Side-chain swaps in a nanobody directed at a bacterial glycine cleavage system H protein

The target was a bacterial H protein, the lipoyl-bearing carrier of the glycine cleavage system. The site was a surface formed mainly by strands, with adjoining loops and a short helical stretch, where nonpolar and acidic side chains lay close together. All structures and binding effects described here were predicted computationally, and none is an experimental finding.

Target sequence: MKFSNTHEWVEDQNGTAIVGITNFGRMHLGDIINIKLPNKGTKVKANEEVAVIESNKAAVDAHSPISGDIIDVNEELNKNIDLINTSPEEKGWLFKVKMNNLEELNSLMSLEEYEKKVSK

Starting nanobody sequence (120 residues): DVQLVESGGGLVQPGGSLRLSCAASGDIASAPRMGWYRQAPGKQRELVATITYFGRTDYADSVKGRFTISRDNAKNTVYLQMNSLRPEDTAVYYCNAFRVSLGGDIPEYWGQGTLVTVSS

Computed backbone of the complex, before any changes:
Amino acid sequence: MKFSNTHEWVEDQNGTAIVGITNFGRMHLGDIINIKLPNKGTKVKANEEVAVIESNKAAVDAHSPISGDIIDVNEELNKNIDLINTSPEEKGWLFKVKMNNLEELNSLMSLEEYEKKVSK
Amino acid sequence: DVQLVESGGGLVQPGGSLRLSCAASGDIASAPRMGWYRQAPGKQRELVATITYFGRTDYADSVKGRFTISRDNAKNTVYLQMNSLRPEDTAVYYCNAFRVSLGGDIPEYWGQGTLVTVSS
Repeated sequence: MKFSNTHEWVEDQNGTAIVGITNFGRMHLGDIINIKLPNKGTKVKANEEVAVIESNKAAVDAHSPISGDIIDVNEELNKNIDLINTSPEEKGWLFKVKMNNLEELNSLMSLEEYEKKVSK
Repeated sequence: DVQLVESGGGLVQPGGSLRLSCAASGDIASAPRMGWYRQAPGKQRELVATITYFGRTDYADSVKGRFTISRDNAKNTVYLQMNSLRPEDTAVYYCNAFRVSLGGDIPEYWGQGTLVTVSS
């Protein structure tokens, strides 16, 4: 699992990146009540804003840490948004990207690097 | 790439009504938060109203009950309906948008402004 500066996590599954928000990012947002997911087939660049998340405190962007094509979105969030609140790093995944530049993973933080960043 | 274009300003008599429009293009059309600010001659820019991508609104006390912000995401347009206009509402009205990152960055985007003059 890799991590962005904007609190997205990335799990590489054979060239497909699964992307969500970290538990740290979710906790700082508060209770998430709405999401706008990207459309399947959208082409995205690393660090591009691709989703909008609304909590009880704020509305913010979620980014794709990775360039590629959006090939799947978590449609269960439209029916049960609370999956992001209770399982942000597993069942609360947001979208999947077919990566077109695997080297971008090397620019992302490891878990250890990310934990150091957020503990400051 | 990113444009916010205001329209609908003009001269109106006290007690009249005016509707401002803000057309958004490019990536800013999906911004988590958009709004209207105004600046009277010799005064600081002040908040008028904000709206999230999901339709949650907030208003300055000075305009509550008289002004209504709305957002049409299909048309990428934000509106400000201004009723019961007063001479003190005379200002340049600016549309703005915020791209809001969990990492703390809040890039702001501004239109060029549209002049509203409320005078007999």

Residues were numbered sequentially along each chain, without an antibody numbering scheme. In the starting model, the nanobody's CDR1 loop lay over target V52 and A59 to D61, CDR2 covered target N34 to K36 and E54, and CDR3 ran past target D61 toward H7, G25 and L29. Each trial made one swap in the nanobody and was compared with the parent sequence, meaning the best design up to that point.

In trial 1, when R33V was introduced into CDR1, predicted binding held steady. The arginine had made no consistent target contact, and the valine only grazed target A59. Elsewhere, binder R56 stopped packing against target E54, and binder V100 lost a hydrogen bond to target D61. Neither a long cation nor a small nonpolar group seemed to offer an advantage here, and R33 was retained.

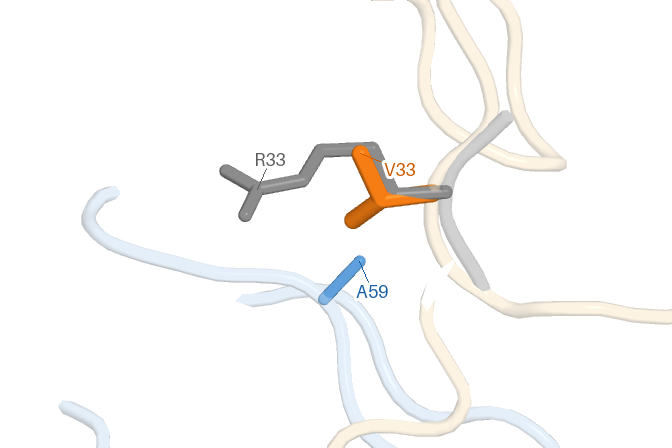
R33V beside target A59, with the old side chain in gray, the new one in orange and target residues in blue. Each close-up shows one of several predicted models, with close polar atoms joined by dashes; only those that persist from model to model count as bonds in the text.

In trial 2, the CDR2 swap Y53L compromised predicted affinity. The tyrosine had rested against target K36, whereas the leucine reached both K36 and target V52. The added contact brought no net benefit, possibly because a flat aromatic ring covers the long lysine side chain better than a branched aliphatic group does. Y53 was kept.

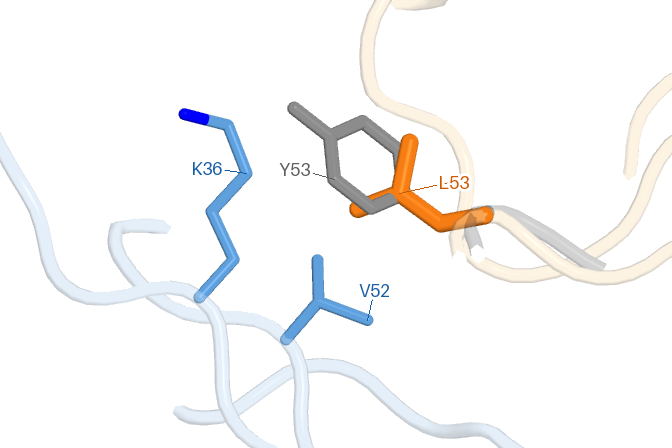
Y53L with target K36 and V52.

In trial 3, the G103A variant was a stronger predicted binder than the parent sequence. This CDR3 glycine had only brushed target N5 and H7, but the alanine packed against target T6. Its neighbors also gained contacts, binder S101 with T6 and binder L102 with target I21. A methyl group adds nonpolar surface and restricts the backbone, so it may have settled this part of the loop against the target. G103A was carried forward.

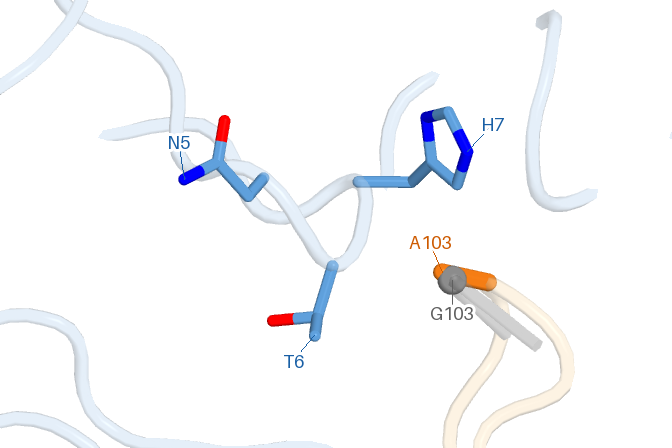
G103A with target N5, T6 and H7.

In trial 4, the P32L mutant looked like a large step backward in predicted binding. The CDR1 proline had nestled against target V52, A59, V60 and D61, and with leucine the complex could not be modelled reliably. Leucine is also nonpolar, which suggested that the compact shape or rigid backbone of proline mattered beyond its hydrophobicity. The swap was discarded.

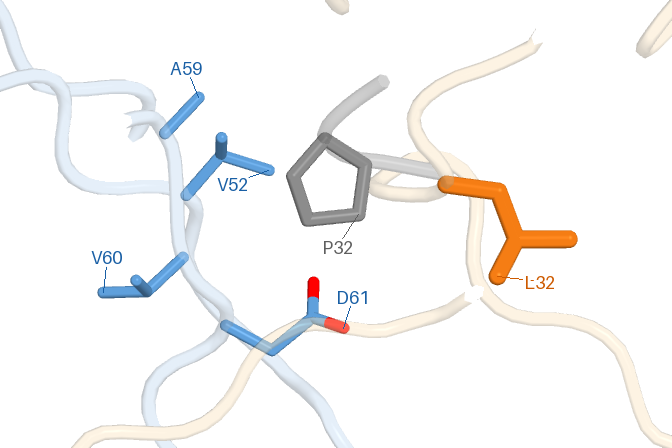
P32L with target V52, A59, V60 and D61.

Trial 5 tested F54I in CDR2, and this variant was predicted to bind far worse. The phenylalanine had spanned target N34, I35, K36, V52 and E54, while the isoleucine variant had no dependable placement on the target. A shorter, branched side chain probably could not cover this patch as the broad ring had, so F54 stayed.

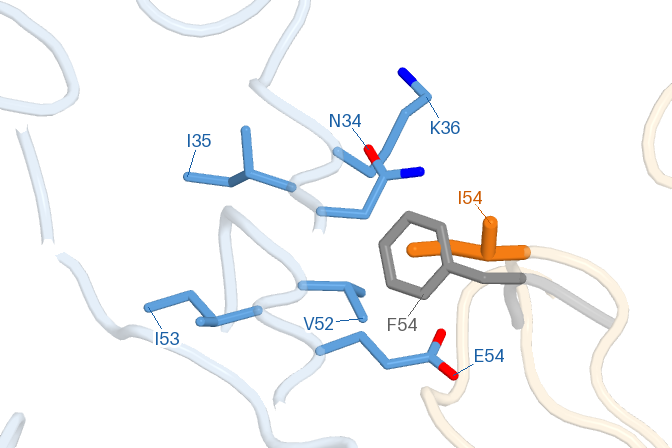
F54I with target N34, I35, K36, V52, I53 and E54.

In trial 6, with F54R in place, the nanobody fell far short of the parent sequence in predicted binding. Arginine could in principle pair with target E54, but no trustworthy binding geometry emerged. A flexible cation was presumably a poor substitute for a ring lying on target I35 and V52, particularly with the positive target K36 alongside. It was not adopted.

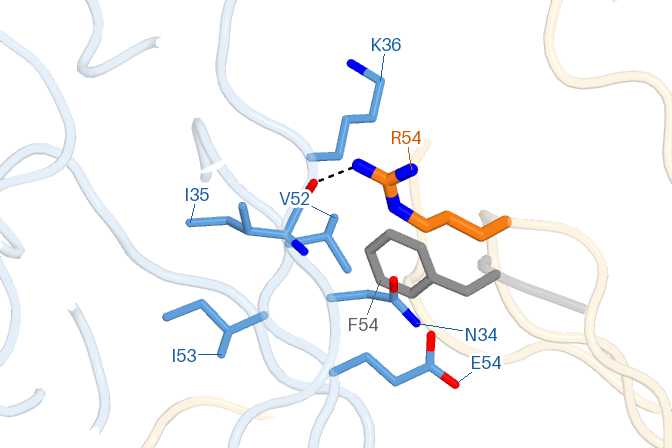
F54R with target N34, I35, K36, V52, I53 and E54.

In trial 7, when S101R was introduced into CDR3, predicted binding declined. The serine had sat against target T6, whereas the arginine only skimmed T6 and target H63. Binder L102 also lost its packing with target I21 and V60, and binder A103 lost T6. The bulky side chain appeared to disturb the close fit of the surrounding loop, and serine was retained.

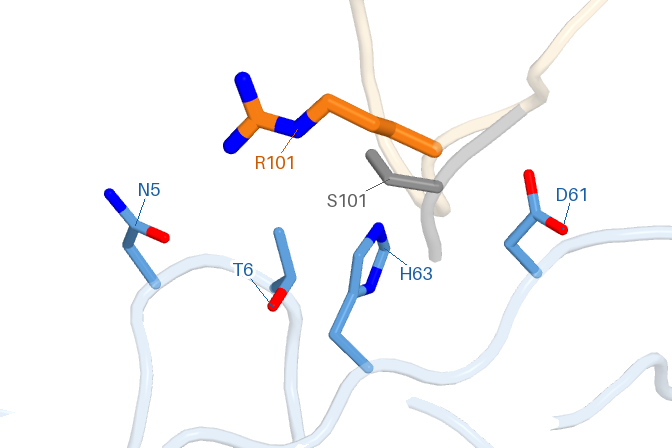
S101R with target N5, T6, D61 and H63.

In trial 8, the CDR3 swap V100E boosted predicted affinity. Like the valine, the glutamate packed against target V60 and formed a main-chain to main-chain hydrogen bond with target D61. A further hydrogen bond from the backbone to D61 disappeared, as did the packing of binder R56 on target E54. These contacts did not explain the gain. V100E joined G103A in the parent sequence.

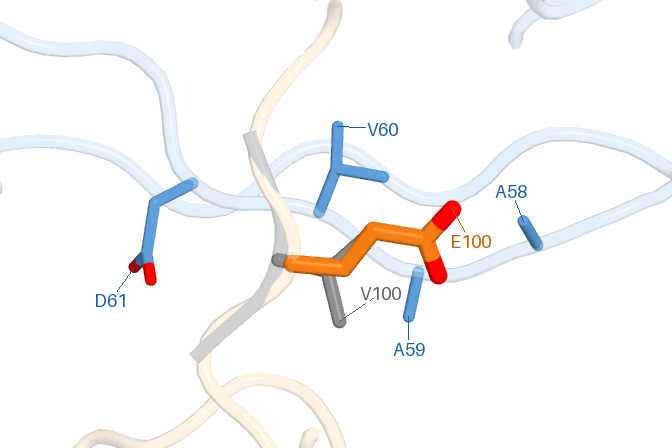
V100E with target A58, A59, V60 and D61.

Trial 9 revisited P32L, and the variant was a far weaker predicted binder than the updated parent sequence. The proline's fit against target V52, A59, V60 and D61 again gave way to an uncertain model. Glutamate at binder position 100 had evidently not made leucine acceptable, and proline remained.

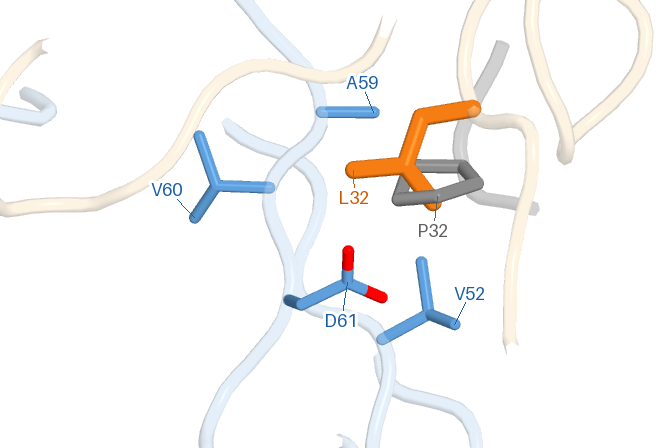
P32L, on the parent sequence carrying E100, with target V52, A59, V60 and D61.

In trial 10, the P32N mutant looked like a major setback for predicted binding. The asparagine kept contact with target A59 and V60 and hydrogen-bonded to target D61, but no longer packed against target V52. In CDR2, Y53 reached V52 and R56 gained packing and a salt bridge with target E54, while T52 lost its hydrogen bond to E54. Binder D27 also moved clear of the like-charged target E48. The new polar interactions apparently could not replace the proline's snug nonpolar fit, and the swap was dropped.

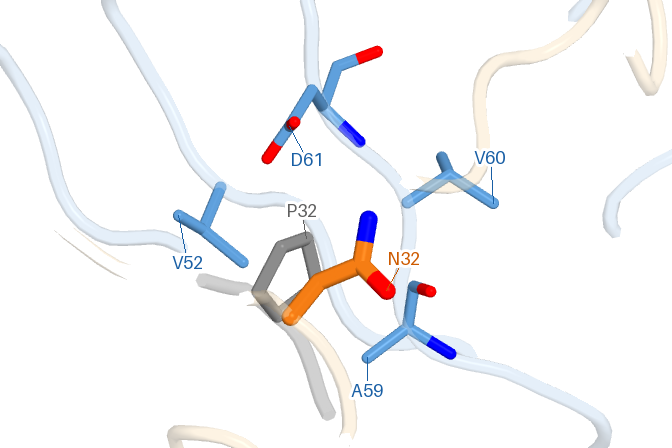
P32N with target V52, A59, V60 and D61.

Trial 11 examined S30T in CDR1, and this variant was predicted to bind about as well as the parent sequence. Serine and threonine both made only glancing contact with target V52, so the extra methyl group seemed to find little to pack against. Binder D27 no longer lay near target E48, with no evident benefit. S30 was kept.

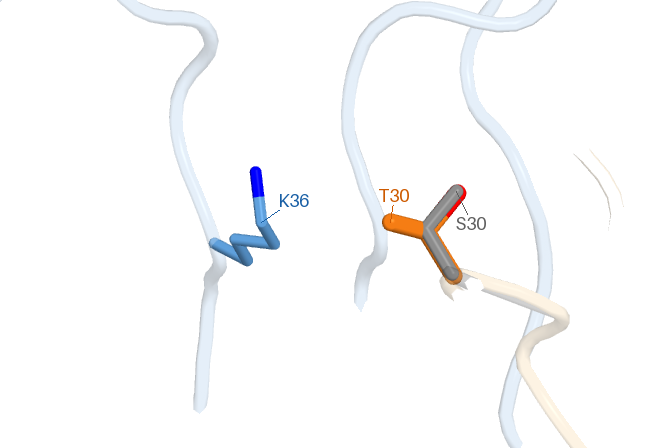
S30T with target K36.

In trial 12, with E100M in place, the nanobody underperformed the parent sequence in predicted binding. Methionine preserved both the packing on target V60 and the main-chain hydrogen bond with target D61. The contacts therefore offered no reason for the decline, although a polar side chain may be better suited to any solvent exposure at this position. Glutamate was retained.

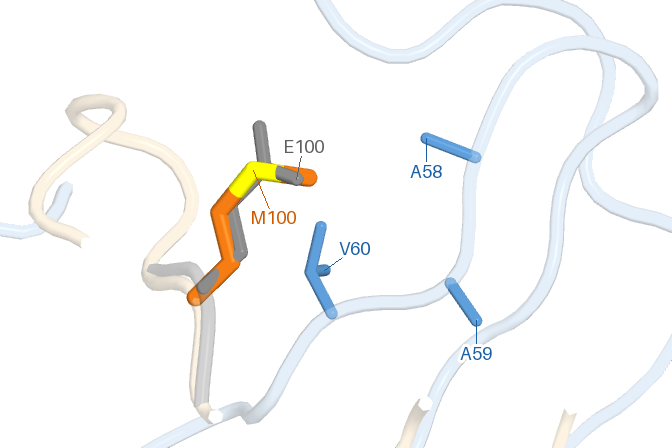
E100M with target A58, A59 and V60.

In trial 13, when P32R was introduced, predicted binding fell sharply. The acidic target residues E49 and D61 were nearby, yet the variant could not be positioned with confidence. A long, charged side chain was probably ill suited to the space that proline filled against target V52, A59 and V60. The parent sequence was unchanged.

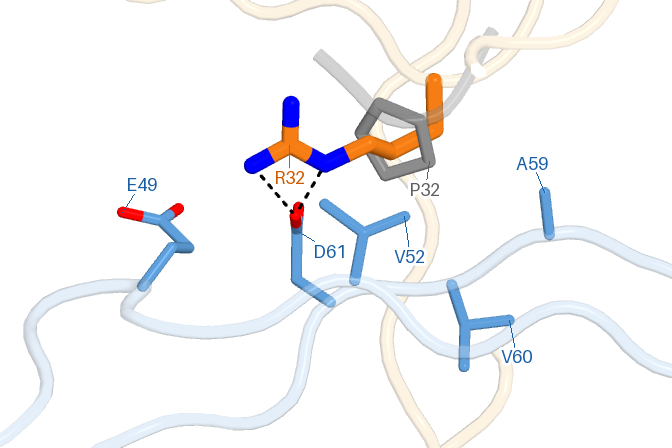
P32R with target E49, V52, A59, V60 and D61.

In trial 14, the F54G swap severely compromised predicted affinity. It removed the whole side chain that had bridged target N34, I35, K36, V52 and E54, and no reliable arrangement of the complex remained. Lost packing was the likely cause, perhaps compounded by a more flexible CDR2. Glycine was not carried forward.

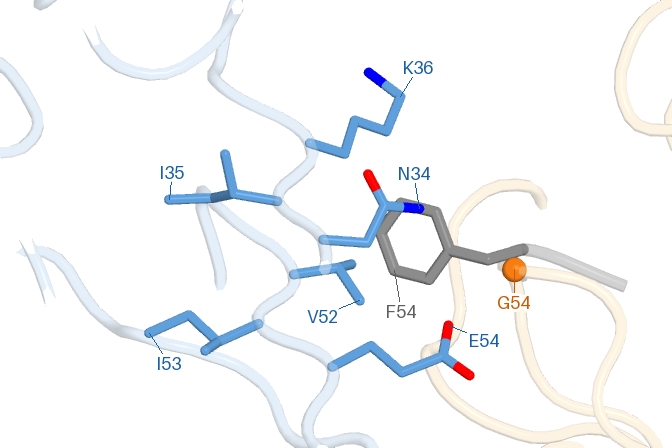
F54G with target N34, I35, K36, V52, I53 and E54.

In trial 15, the F98A variant was a stronger predicted binder than the parent sequence. Neither residue at this position near the base of CDR3 touched the target consistently, so direct contacts did not account for the result. Removing the ring may have let the loop sit more favorably, but this remained conjecture. F98A was added to the parent sequence.

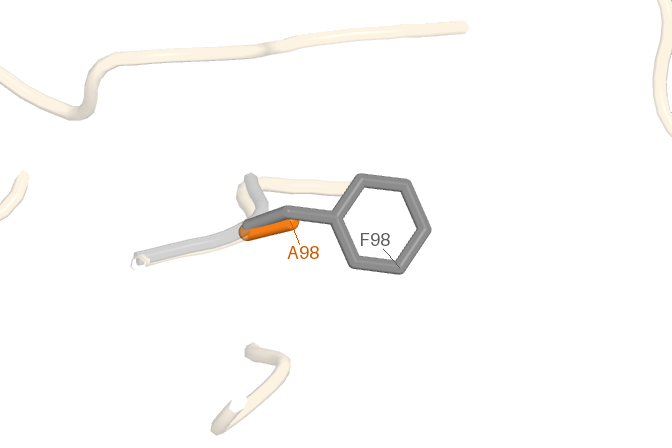
F98A, with no target residue close enough to be drawn.

Trial 16 returned to E100M, now alongside A98, and the mutant looked like a step backward in predicted binding. Methionine matched the glutamate's contacts with target V60 and D61 and added another hydrogen bond from the backbone to D61. Valine had made that bond too and had also fared worse than glutamate, so the bond was a poor guide to the outcome. E100 stayed.

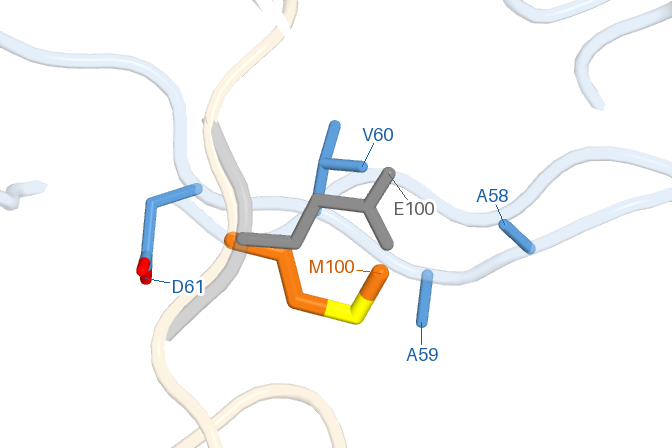
E100M with target A58, A59, V60 and D61.

Trial 17 tested F54A, and this variant was predicted to bind much worse. The alanine made only marginal contact with target N34 and E54, leaving target I35, K36 and V52 without the ring's packing. Binder T52 gained packing against E54 and binder R56 formed a salt bridge with it, but these apparently could not compensate for the lost aromatic surface. The swap was set aside.

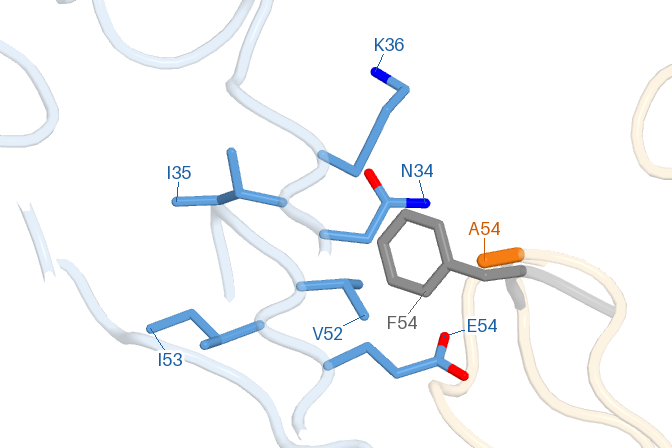
F54A with target N34, I35, K36, V52, I53 and E54.

In trial 18, with I106V in place, the nanobody matched the parent sequence in predicted binding. Neither side chain at this CDR3 position had a persistent target contact, which was consistent with the loss of one carbon making little difference. I106 was retained.

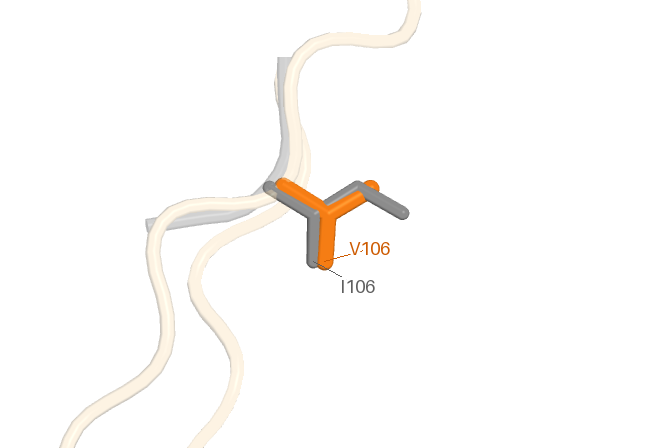
I106V, with no target residue near enough to be drawn.

In trial 19, when F54D was introduced, predicted binding declined steeply. The ring's packing across target N34, I35, K36, V52 and E54 was replaced by a model too uncertain to interpret. Aspartate offers little nonpolar surface, and repulsion from target E54 may have added to that shortcoming. Phenylalanine was kept.

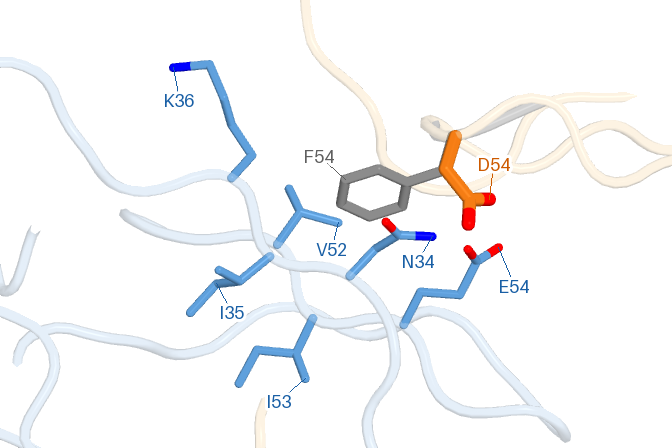
F54D, laid onto the earlier design's pose, with target N34, I35, K36, V52, I53 and E54.

The best design overall was the parent sequence established in trial 15, carrying F98A, V100E and G103A, all in CDR3. It was predicted to bind far better than the starting nanobody, and its interface was modelled with confidence.

Final nanobody sequence: DVQLVESGGGLVQPGGSLRLSCAASGDIASAPRMGWYRQAPGKQRELVATITYFGRTDYADSVKGRFTISRDNAKNTVYLQMNSLRPEDTAVYYCNAARESLAGDIPEYWGQGTLVTVSS

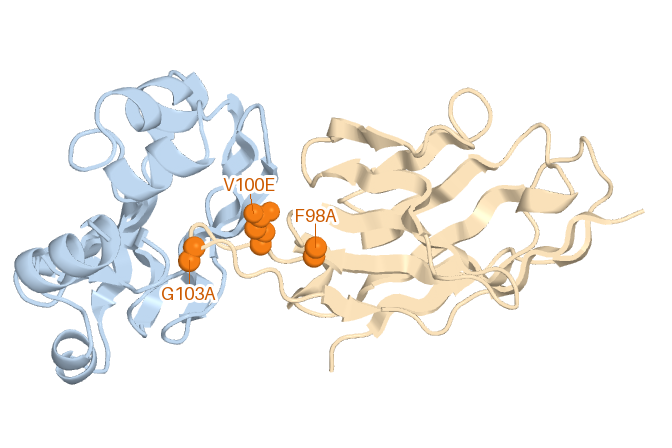
The whole final complex, with the target in pale blue, the nanobody in pale orange and the side chains that differ from the start as orange spheres.

The predictions favored a compact, rigid proline at binder position 32 against target V52 and A59 to D61, and an aromatic ring at binder position 54 across target N34 to K36, V52 and E54. Every replacement tried for P32 or F54, whether nonpolar, polar or charged, carried a large predicted cost. Tyrosine was preferred to leucine at binder position 53, next to target K36. Several untested residues completed the final interface: binder T52 hydrogen-bonded to target E54, binder R56 to the backbone of target N56, and binder R99 formed a salt bridge with target D61.

In CDR3, the predictions favored alanine at position 98 and glutamate at position 100, whose backbone paired with that of target D61, although contacts explained neither preference. They also favored the small S101 and A103 against target T6, flanking an unaltered L102 that packed on target H7, I21, G25, L29 and V60. The swaps tried at binder positions 30, 33 and 106 made little difference. The predictions argued against a bulky cation at binder position 101, valine or methionine at 100, and above all any trade of the close packing of P32 or F54 for new polar contacts.